Interviewer: The target is the acyl carrier protein AcpXL from Alphaproteobacteria: MTNTFDKVADIIAETSEIERDTITPESHTIDDLGIDSLDFLDIVFAIDKEFGIKIPLEKWTQEVNDGKATTEEYFVMKNLCAKIDELVAAKAR

The starting design is a nanobody of 126 residues: QVQLQESGGGLVQAGGSLRLSCAASGRGVRGMNLGWYRQAPGKEREFVATINLIRLYNYADSVKGRFTISRDNAKNTVYLQMNSLKPEDTAVYYCAAYRARRNGYSPENVDGVDYWGQGTQVTVSS

Predicted structure:
């Protein structure tokens, strides 16, 4: 069974020029991987479609900008995948 | 190639406000990070603020709470609202554009900027 990390990493590699094997659970999708914001929006759309969810990107960015969260909480791969899992679980209930 | 055109600089008394604008054009500019840097006479160019397409922003500590960066994605225009200005804010302000880079590249490193505007002078009098 493919886990959330593998699915998201595959989407990133398919949607951008990032090599699949450089993506780790500790990678910051924006700061470490160098994904530009246009590709990042396409990646979010692909994640939404793959998992049947809606990532509240505007809310996440507002929370970071307001100092209520760090970028790491939303955009480091392991944390992003945990948030996706939470959204999937909430949707299934 | 990306071109950057600043406007809005001028002379203002301490405590005053100015709003800078930078119109960005050219191939690939929409996905780029946009930002503001400044250079006072005899000093190195330093980071002020940056914003990306999804409106994540960052500020230098010296301007937090006083300056606000914003971005109009339809016009590819970035703004810097500067409030509570101090004489030490006097500098030439440069619009900058740069692509995201791997390995946690910091905007404080000016060598990472891909394109610079011509600069606009901001002078804050006592």

How does it sit on the target?

Designer: Every structure and binding outcome here is computed, and none is measured. Numbering is sequential along each chain, with no antibody scheme.

The binder's CDR2 loop makes most of the contacts. Leu53 rests on target Ser37, Leu38 and Leu41, Ile54 on target Phe40, Leu41, Leu57 and Thr61, and Leu56 on target Thr61, Val64 and Phe75. The backbones of Arg55 and Tyr57 hydrogen-bond to target Asn65. In CDR3, Ala100 lies against target Gly34, and Gly104 forms a backbone-to-backbone hydrogen bond with target Asp31. This is our first baseline, meaning the best design so far.

Interviewer: Would Tyr57Thr be preferred over the baseline?

Designer: No, neither is predicted to bind better, so Tyr57 stays. Threonine keeps the backbone bond and packing with target Asn65, and replaces tyrosine's hydrogen bond to that residue's backbone with one to its side chain. Binder Ile54 loses touch with target Thr61.

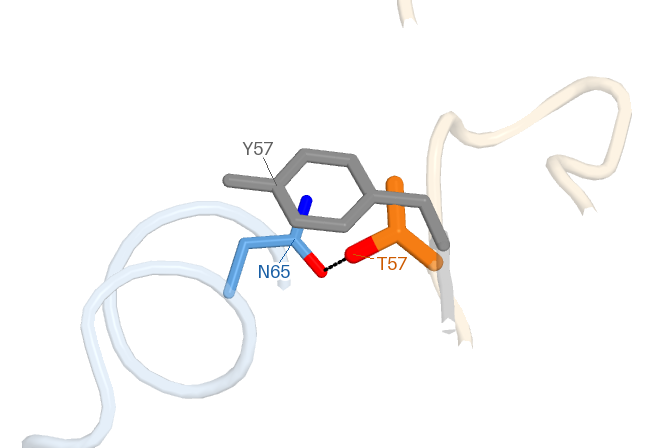
Tyr57Thr beside target Asn65, with the old side chain gray, the new one orange and the target's residues blue. Throughout, dashed lines are the polar contacts of just the one model drawn; only those that persist from model to model count as bonds in the text.

Interviewer: Gly31Glu/Leu56Tyr: good idea or bad idea?

Designer: Bad idea; predicted binding drops. In the baseline, Gly31 of CDR1 just grazes target Asp36, Ser37 and Leu38, while Leu56 occupies a largely hydrophobic patch. Glutamate might repel Asp36, or tyrosine might crowd the patch, but no reliable pose emerges and neither mutation can be singled out.

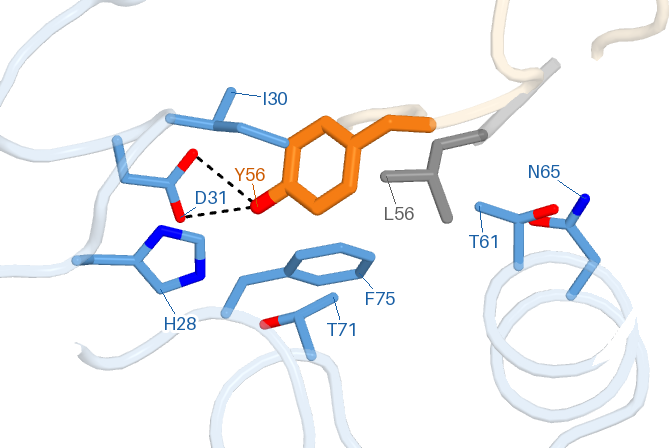
Leu56Tyr among target residues including Ile30, Thr61, Asn65 and Phe75.

Interviewer: What happens to binding with Gly31Tyr?

Designer: It decreases sharply in the prediction, and the binder cannot be placed with confidence. Glycine has no side chain, so my inference is that a large ring finds too little room beside target Ser37 and Leu38.

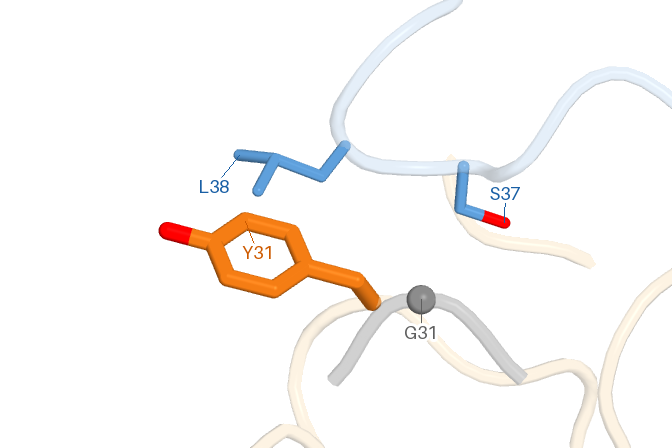
Gly31Tyr beside target Ser37 and Leu38.

Interviewer: True or false: with Arg55Gln, the design no longer binds as well as the baseline.

Designer: False; it is predicted to bind better and becomes the baseline. The backbone bond to target Asn65 persists, while binder Ile54 loses contact with target Leu57 and Thr61. A shorter, neutral side chain may suit this spot, but the contacts don't explain the gain.

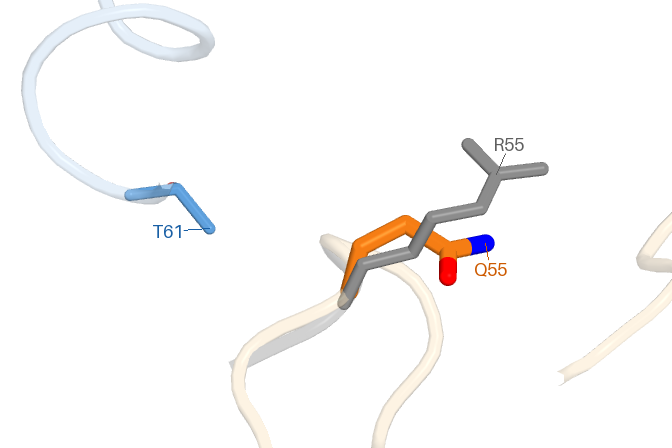
Arg55Gln near target Thr61.

Interviewer: How does Tyr57Leu compare with the baseline in affinity?

Designer: The predictions match closely, so the baseline stands. Leucine also lies against target Asn65 and keeps the backbone bond, which suggests that the aromatic ring is dispensable.

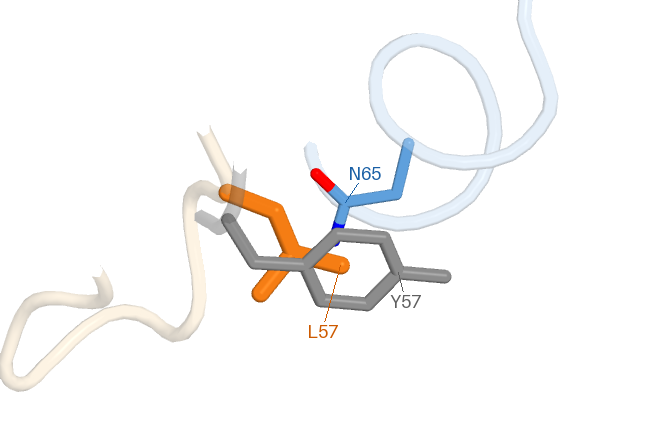
Tyr57Leu beside target Asn65.

Interviewer: Any binding benefit from Ile54Pro?

Designer: None. It's a large predicted liability, with no trustworthy pose. Isoleucine nestles against target Phe40 and Leu41. Proline has less reach, restricts the backbone and lacks an amide hydrogen, so it may distort CDR2.

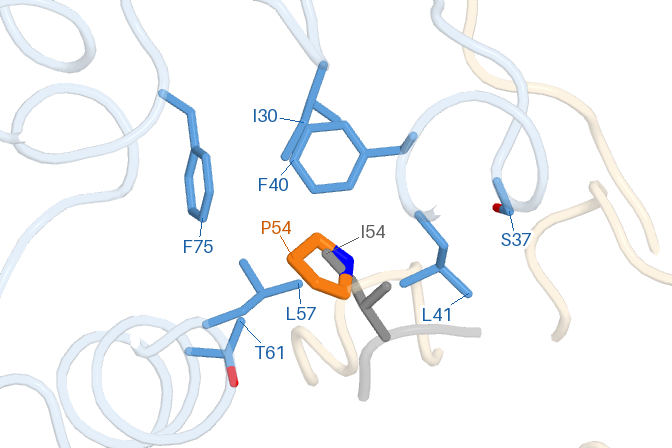
Ile54Pro with target residues including Phe40, Leu41 and Leu57.

Interviewer: Would Ile54Lys/Gln55His be preferred for engaging the target?

Designer: No, the baseline is predicted to bind far better. Lysine would bring a charge to the hydrophobic surface of target Phe40 and Leu41, a plausible cost. But histidine also replaces a residue whose backbone holds target Asn65, and with both changed and no dependable pose, the cause stays open.

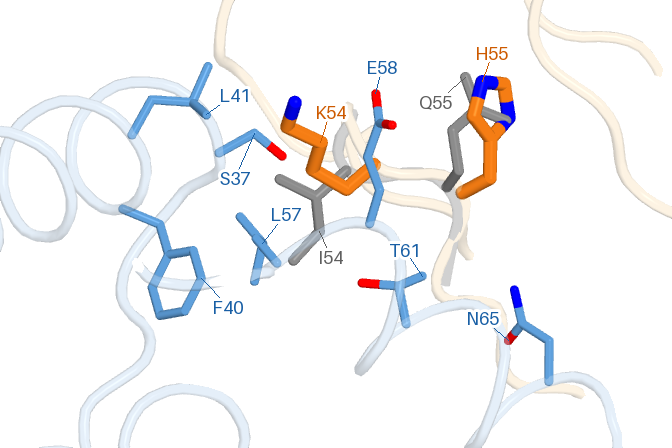
Ile54Lys/Gln55His with target residues including Phe40, Leu41, Glu58 and Asn65.

Interviewer: Is Asn103Arg a good idea or a bad one?

Designer: Neither, really. Predicted binding holds steady, and Asn103 stays. This CDR3 position bonds to target Asp32 backbone to backbone, which arginine does too. Its positive charge finds no salt bridge with the nearby aspartates.

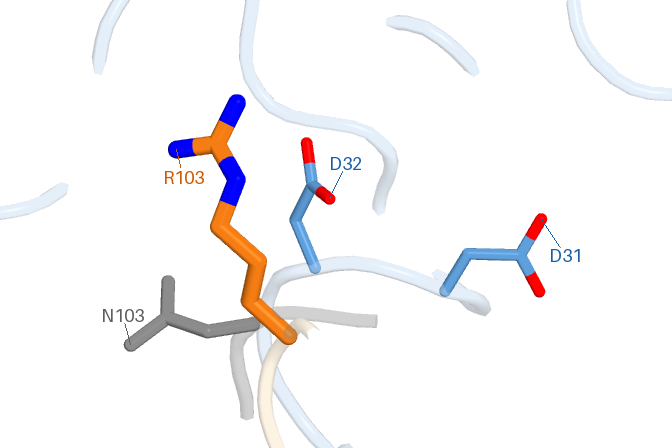
Asn103Arg beside target Asp31 and Asp32.

Interviewer: Suppose Leu53Ser goes in. What happens?

Designer: Modelled binding decreases. Serine hydrogen-bonds to target Ser37 through both backbone and side chain, but gives up leucine's packing there and on target Leu38 and Leu41. Elsewhere, binder Arg30 reaches target Leu38, and binder Ala100 loses a contact with target Asp36. The new polar bonds apparently don't repay the lost hydrophobic cover.

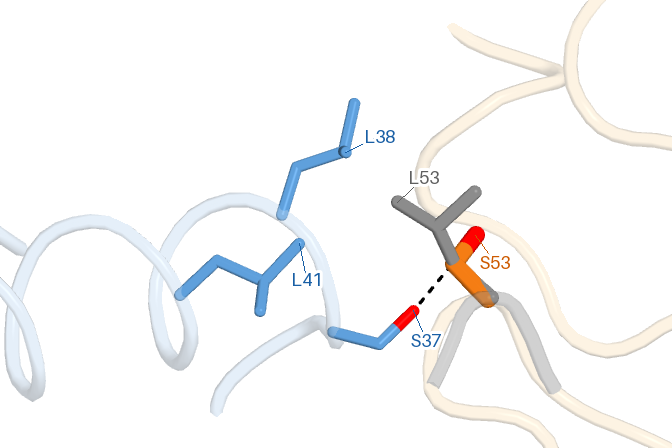
Leu53Ser with target Ser37, Leu38 and Leu41.

Interviewer: True or false: Ala100Ser leaves the design binding less well than the baseline.

Designer: False; computed binding improves, and Ser100 joins Gln55 in the baseline. Like alanine, serine sits against the target loop at Gly34 and Asp36, and binder Ile54 regains target Leu57. A small hydroxyl may suit this polar loop, though no new hydrogen bond appears.

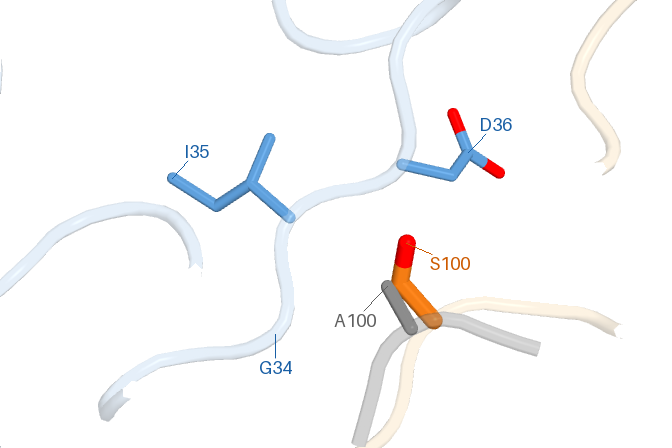
Ala100Ser beside target Gly34, Ile35 and Asp36.

Interviewer: How does the affinity of Leu56Met compare?

Designer: It is expected to match the baseline closely, so Leu56 remains. Methionine keeps target Thr61 and Phe75 and trades Val64 for Ile30, while binder Arg102 picks up target Leu33. A flexible hydrophobic chain seems a fair substitute.

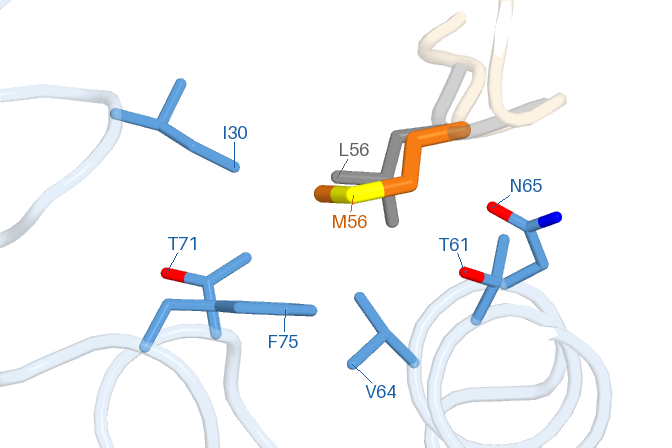
Leu56Met with target residues including Ile30, Thr61, Val64 and Phe75.

Interviewer: Any benefit from Gly31Lys?

Designer: None; it's a predicted liability. Lysine presses against target Asp36 and Leu38, which glycine only brushes, and binder Ile54 exchanges target Leu57 for Ser37. Making room for a side chain here may nudge CDR2 out of its better fit.

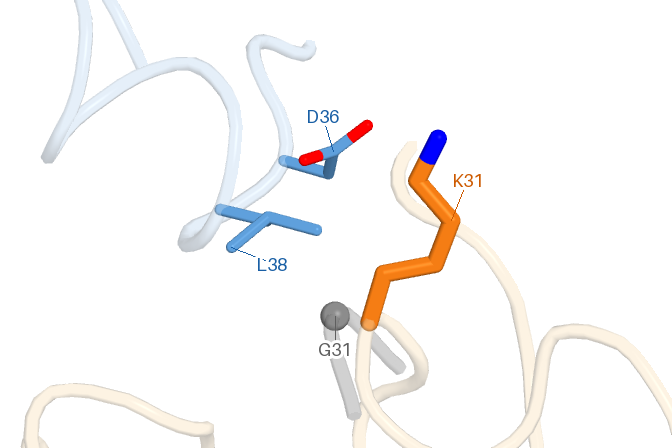
Gly31Lys beside target Asp36 and Leu38.

Interviewer: Would Leu56Phe/Tyr57Thr be preferred over the baseline?

Designer: No, the prediction favors the baseline by a wide margin. Phenylalanine keeps leucine's partners and adds target Ile30, and threonine adds a hydrogen bond to target Asn65, but binder Arg102 loses its hydrogen bond to target Thr22. Since Tyr57Thr is neutral in the starting design, suspicion falls on the ring, though this pair can't prove it.

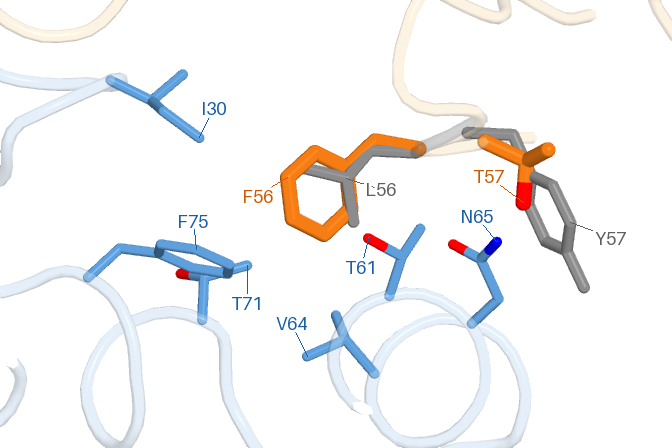
Leu56Phe/Tyr57Thr with target residues including Ile30, Val64, Asn65 and Phe75.

Interviewer: Asn52Gln/Ile54Leu: good or bad for binding?

Designer: Bad; expected affinity drops. Binder Asn52 hydrogen-bonds to target Ser37, whereas the longer glutamine only skims it and target Ile30. Leucine keeps target Phe40, Leu41 and Leu57 and adds Ser37. Either the lost bond or the altered branching could be responsible.

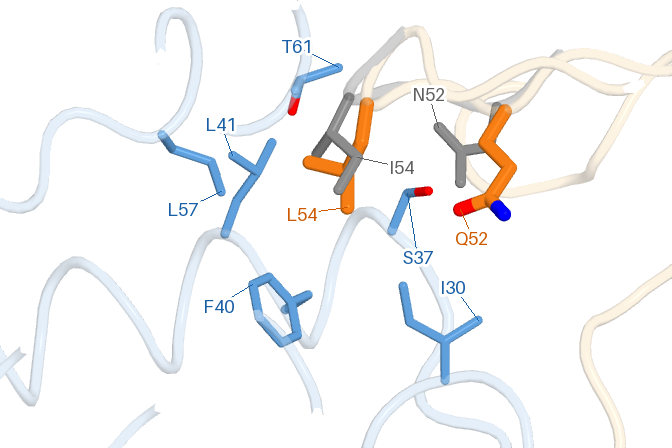
Asn52Gln/Ile54Leu with target residues including Ser37, Phe40, Leu41 and Leu57.

Interviewer: What happens with Leu56Phe alone?

Designer: Predicted binding decreases steeply. The ring touches target Thr61 and Val64 but loses Phe75. This mutation is enough for a large loss by itself, probably because a rigid ring fits poorly where leucine and methionine can settle.

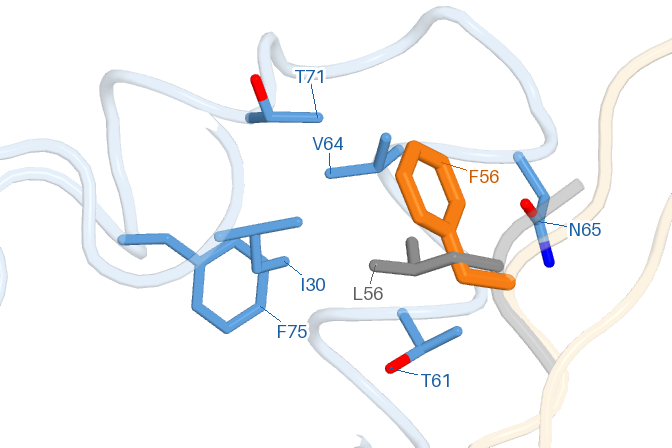
Leu56Phe with target residues including Thr61, Val64 and Phe75.

Interviewer: True or false: with Arg102Asn, binding no longer equals the baseline's.

Designer: True, it is predicted to bind less well. Arginine reaches target Thr22 for a hydrogen bond, while asparagine merely brushes target Asp31 through Gly34. Binder Leu56 also loses target Phe75, and binder Asn103 its bond to target Asp32, so the arginine may steady the wider interface.

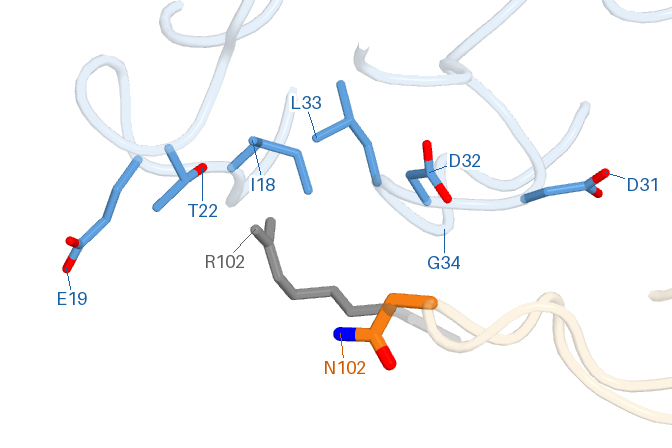
Arg102Asn with target residues including Thr22, Asp32 and Leu33.

Interviewer: How does Gln55Asn compare with the baseline?

Designer: It falls short in predicted affinity. The backbone bond to target Asn65 survives, and binder Arg102 gains contact with target Leu33. The side chain is just one carbon shorter, and the contacts leave the loss unexplained.

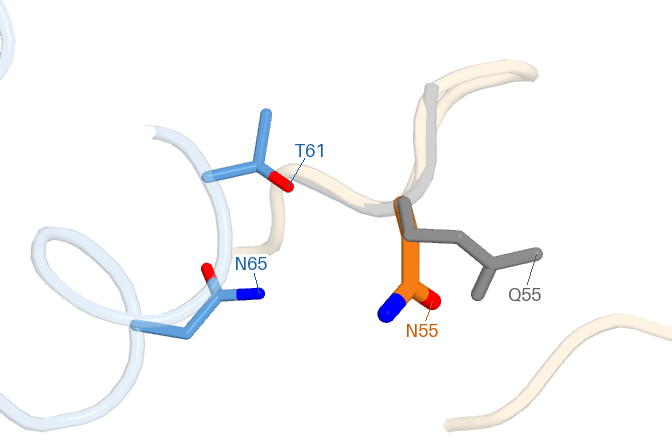
Gln55Asn near target Thr61 and Asn65.

Interviewer: Does Arg102Leu bring any benefit?

Designer: None. It's modelled as a liability. Leucine leans on target Leu33 but cannot hydrogen-bond to Thr22. Binder Gly31 gains a backbone bond with target Ser37, yet binder Leu56 loses target Phe75 and binder Ser100 loses target Asp36. Hydrophobic contact seems a poor replacement for arginine's long polar reach.

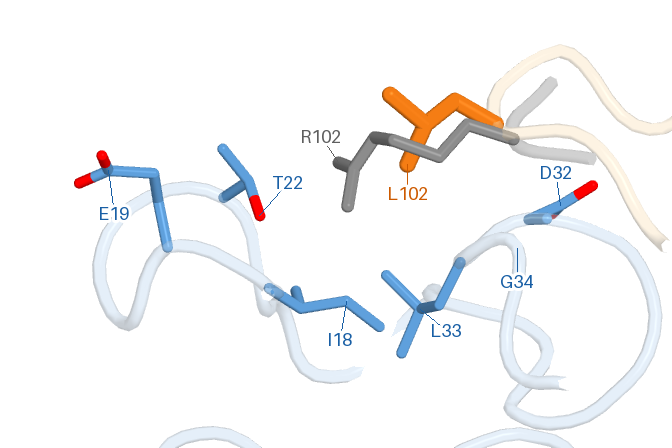
Arg102Leu with target residues including Ile18, Thr22 and Leu33.

Interviewer: Would Leu53Tyr/Tyr57His be preferred over the baseline?

Designer: Yes, it is predicted to bind better, and both mutations are kept. Tyr53 covers target Ser37, Leu38 and Leu41 as leucine does, and its backbone adds a hydrogen bond to Ser37. His57 preserves the contacts with target Asn65. Binder Asn52 now touches target Ser37 without hydrogen-bonding, and binder Ile54 trades target Leu41 for Ser37. The tolerance of position 57 points toward Tyr53, but the gain can only be assigned to the pair.

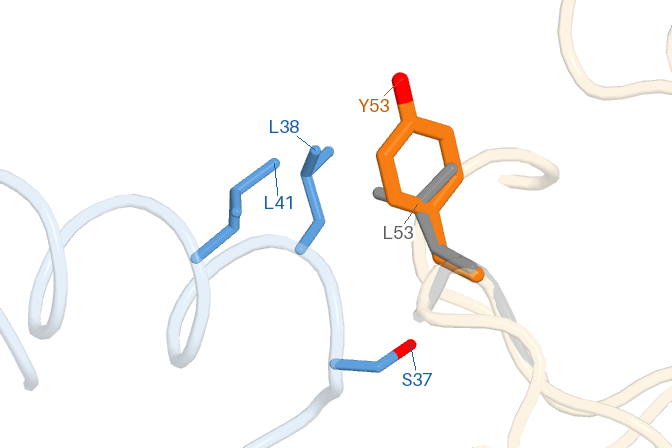
Leu53Tyr with target Ser37, Leu38 and Leu41.

Interviewer: Which design ranks best overall?

Designer: Leu53Tyr/Arg55Gln/Tyr57His/Ala100Ser, which is predicted to bind far better than the start, with moderate confidence in its modelled interface. Its sequence is: QVQLQESGGGLVQAGGSLRLSCAASGRGVRGMNLGWYRQAPGKEREFVATINYIQLHNYADSVKGRFTISRDNAKNTVYLQMNSLKPEDTAVYYCAAYRSRRNGYSPENVDGVDYWGQGTQVTVSS

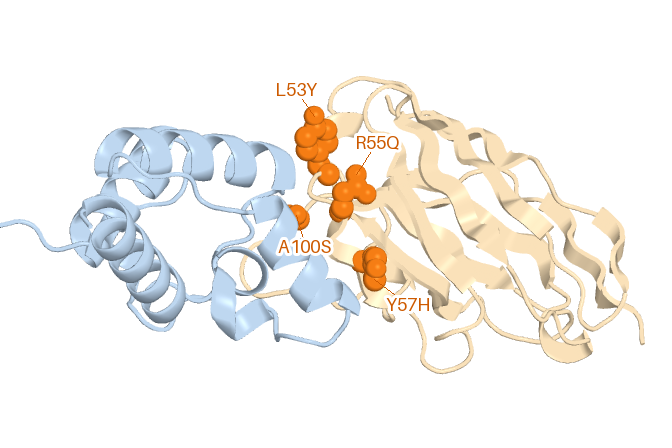
The final complex, with the target pale blue, the binder pale orange and the side chains that differ from the start as orange spheres.

Interviewer: So what does this target want from a binder?

Designer: The predictions favor a CDR2 that lays hydrophobic side chains on the target's helices. Binder position 53 needs enough bulk to cover target Leu38 and Leu41, as leucine or tyrosine provides. Isoleucine fares best at 54, and leucine or methionine at 56, facing target Thr61 and Phe75. Binder positions 55 and 57 hold target Asn65 through their backbones, with glutamine preferred at 55 and several side chains accepted at 57.

In CDR3, they favor serine at 100 beside target Gly34 and Asp36, and arginine at 102, although its bond to target Thr22 is absent from the final model. Binder positions 103 and 104 supply backbone bonds to target Asp32 and Asp31.

On the binder, the predictions argue against large side chains at 31, serine at 53, proline at 54, asparagine at 55, phenylalanine at 56, and asparagine or leucine at 102. Glutamine at 52, lysine or leucine at 54, histidine at 55 and tyrosine at 56 are also suspect, though they appear only in paired mutations.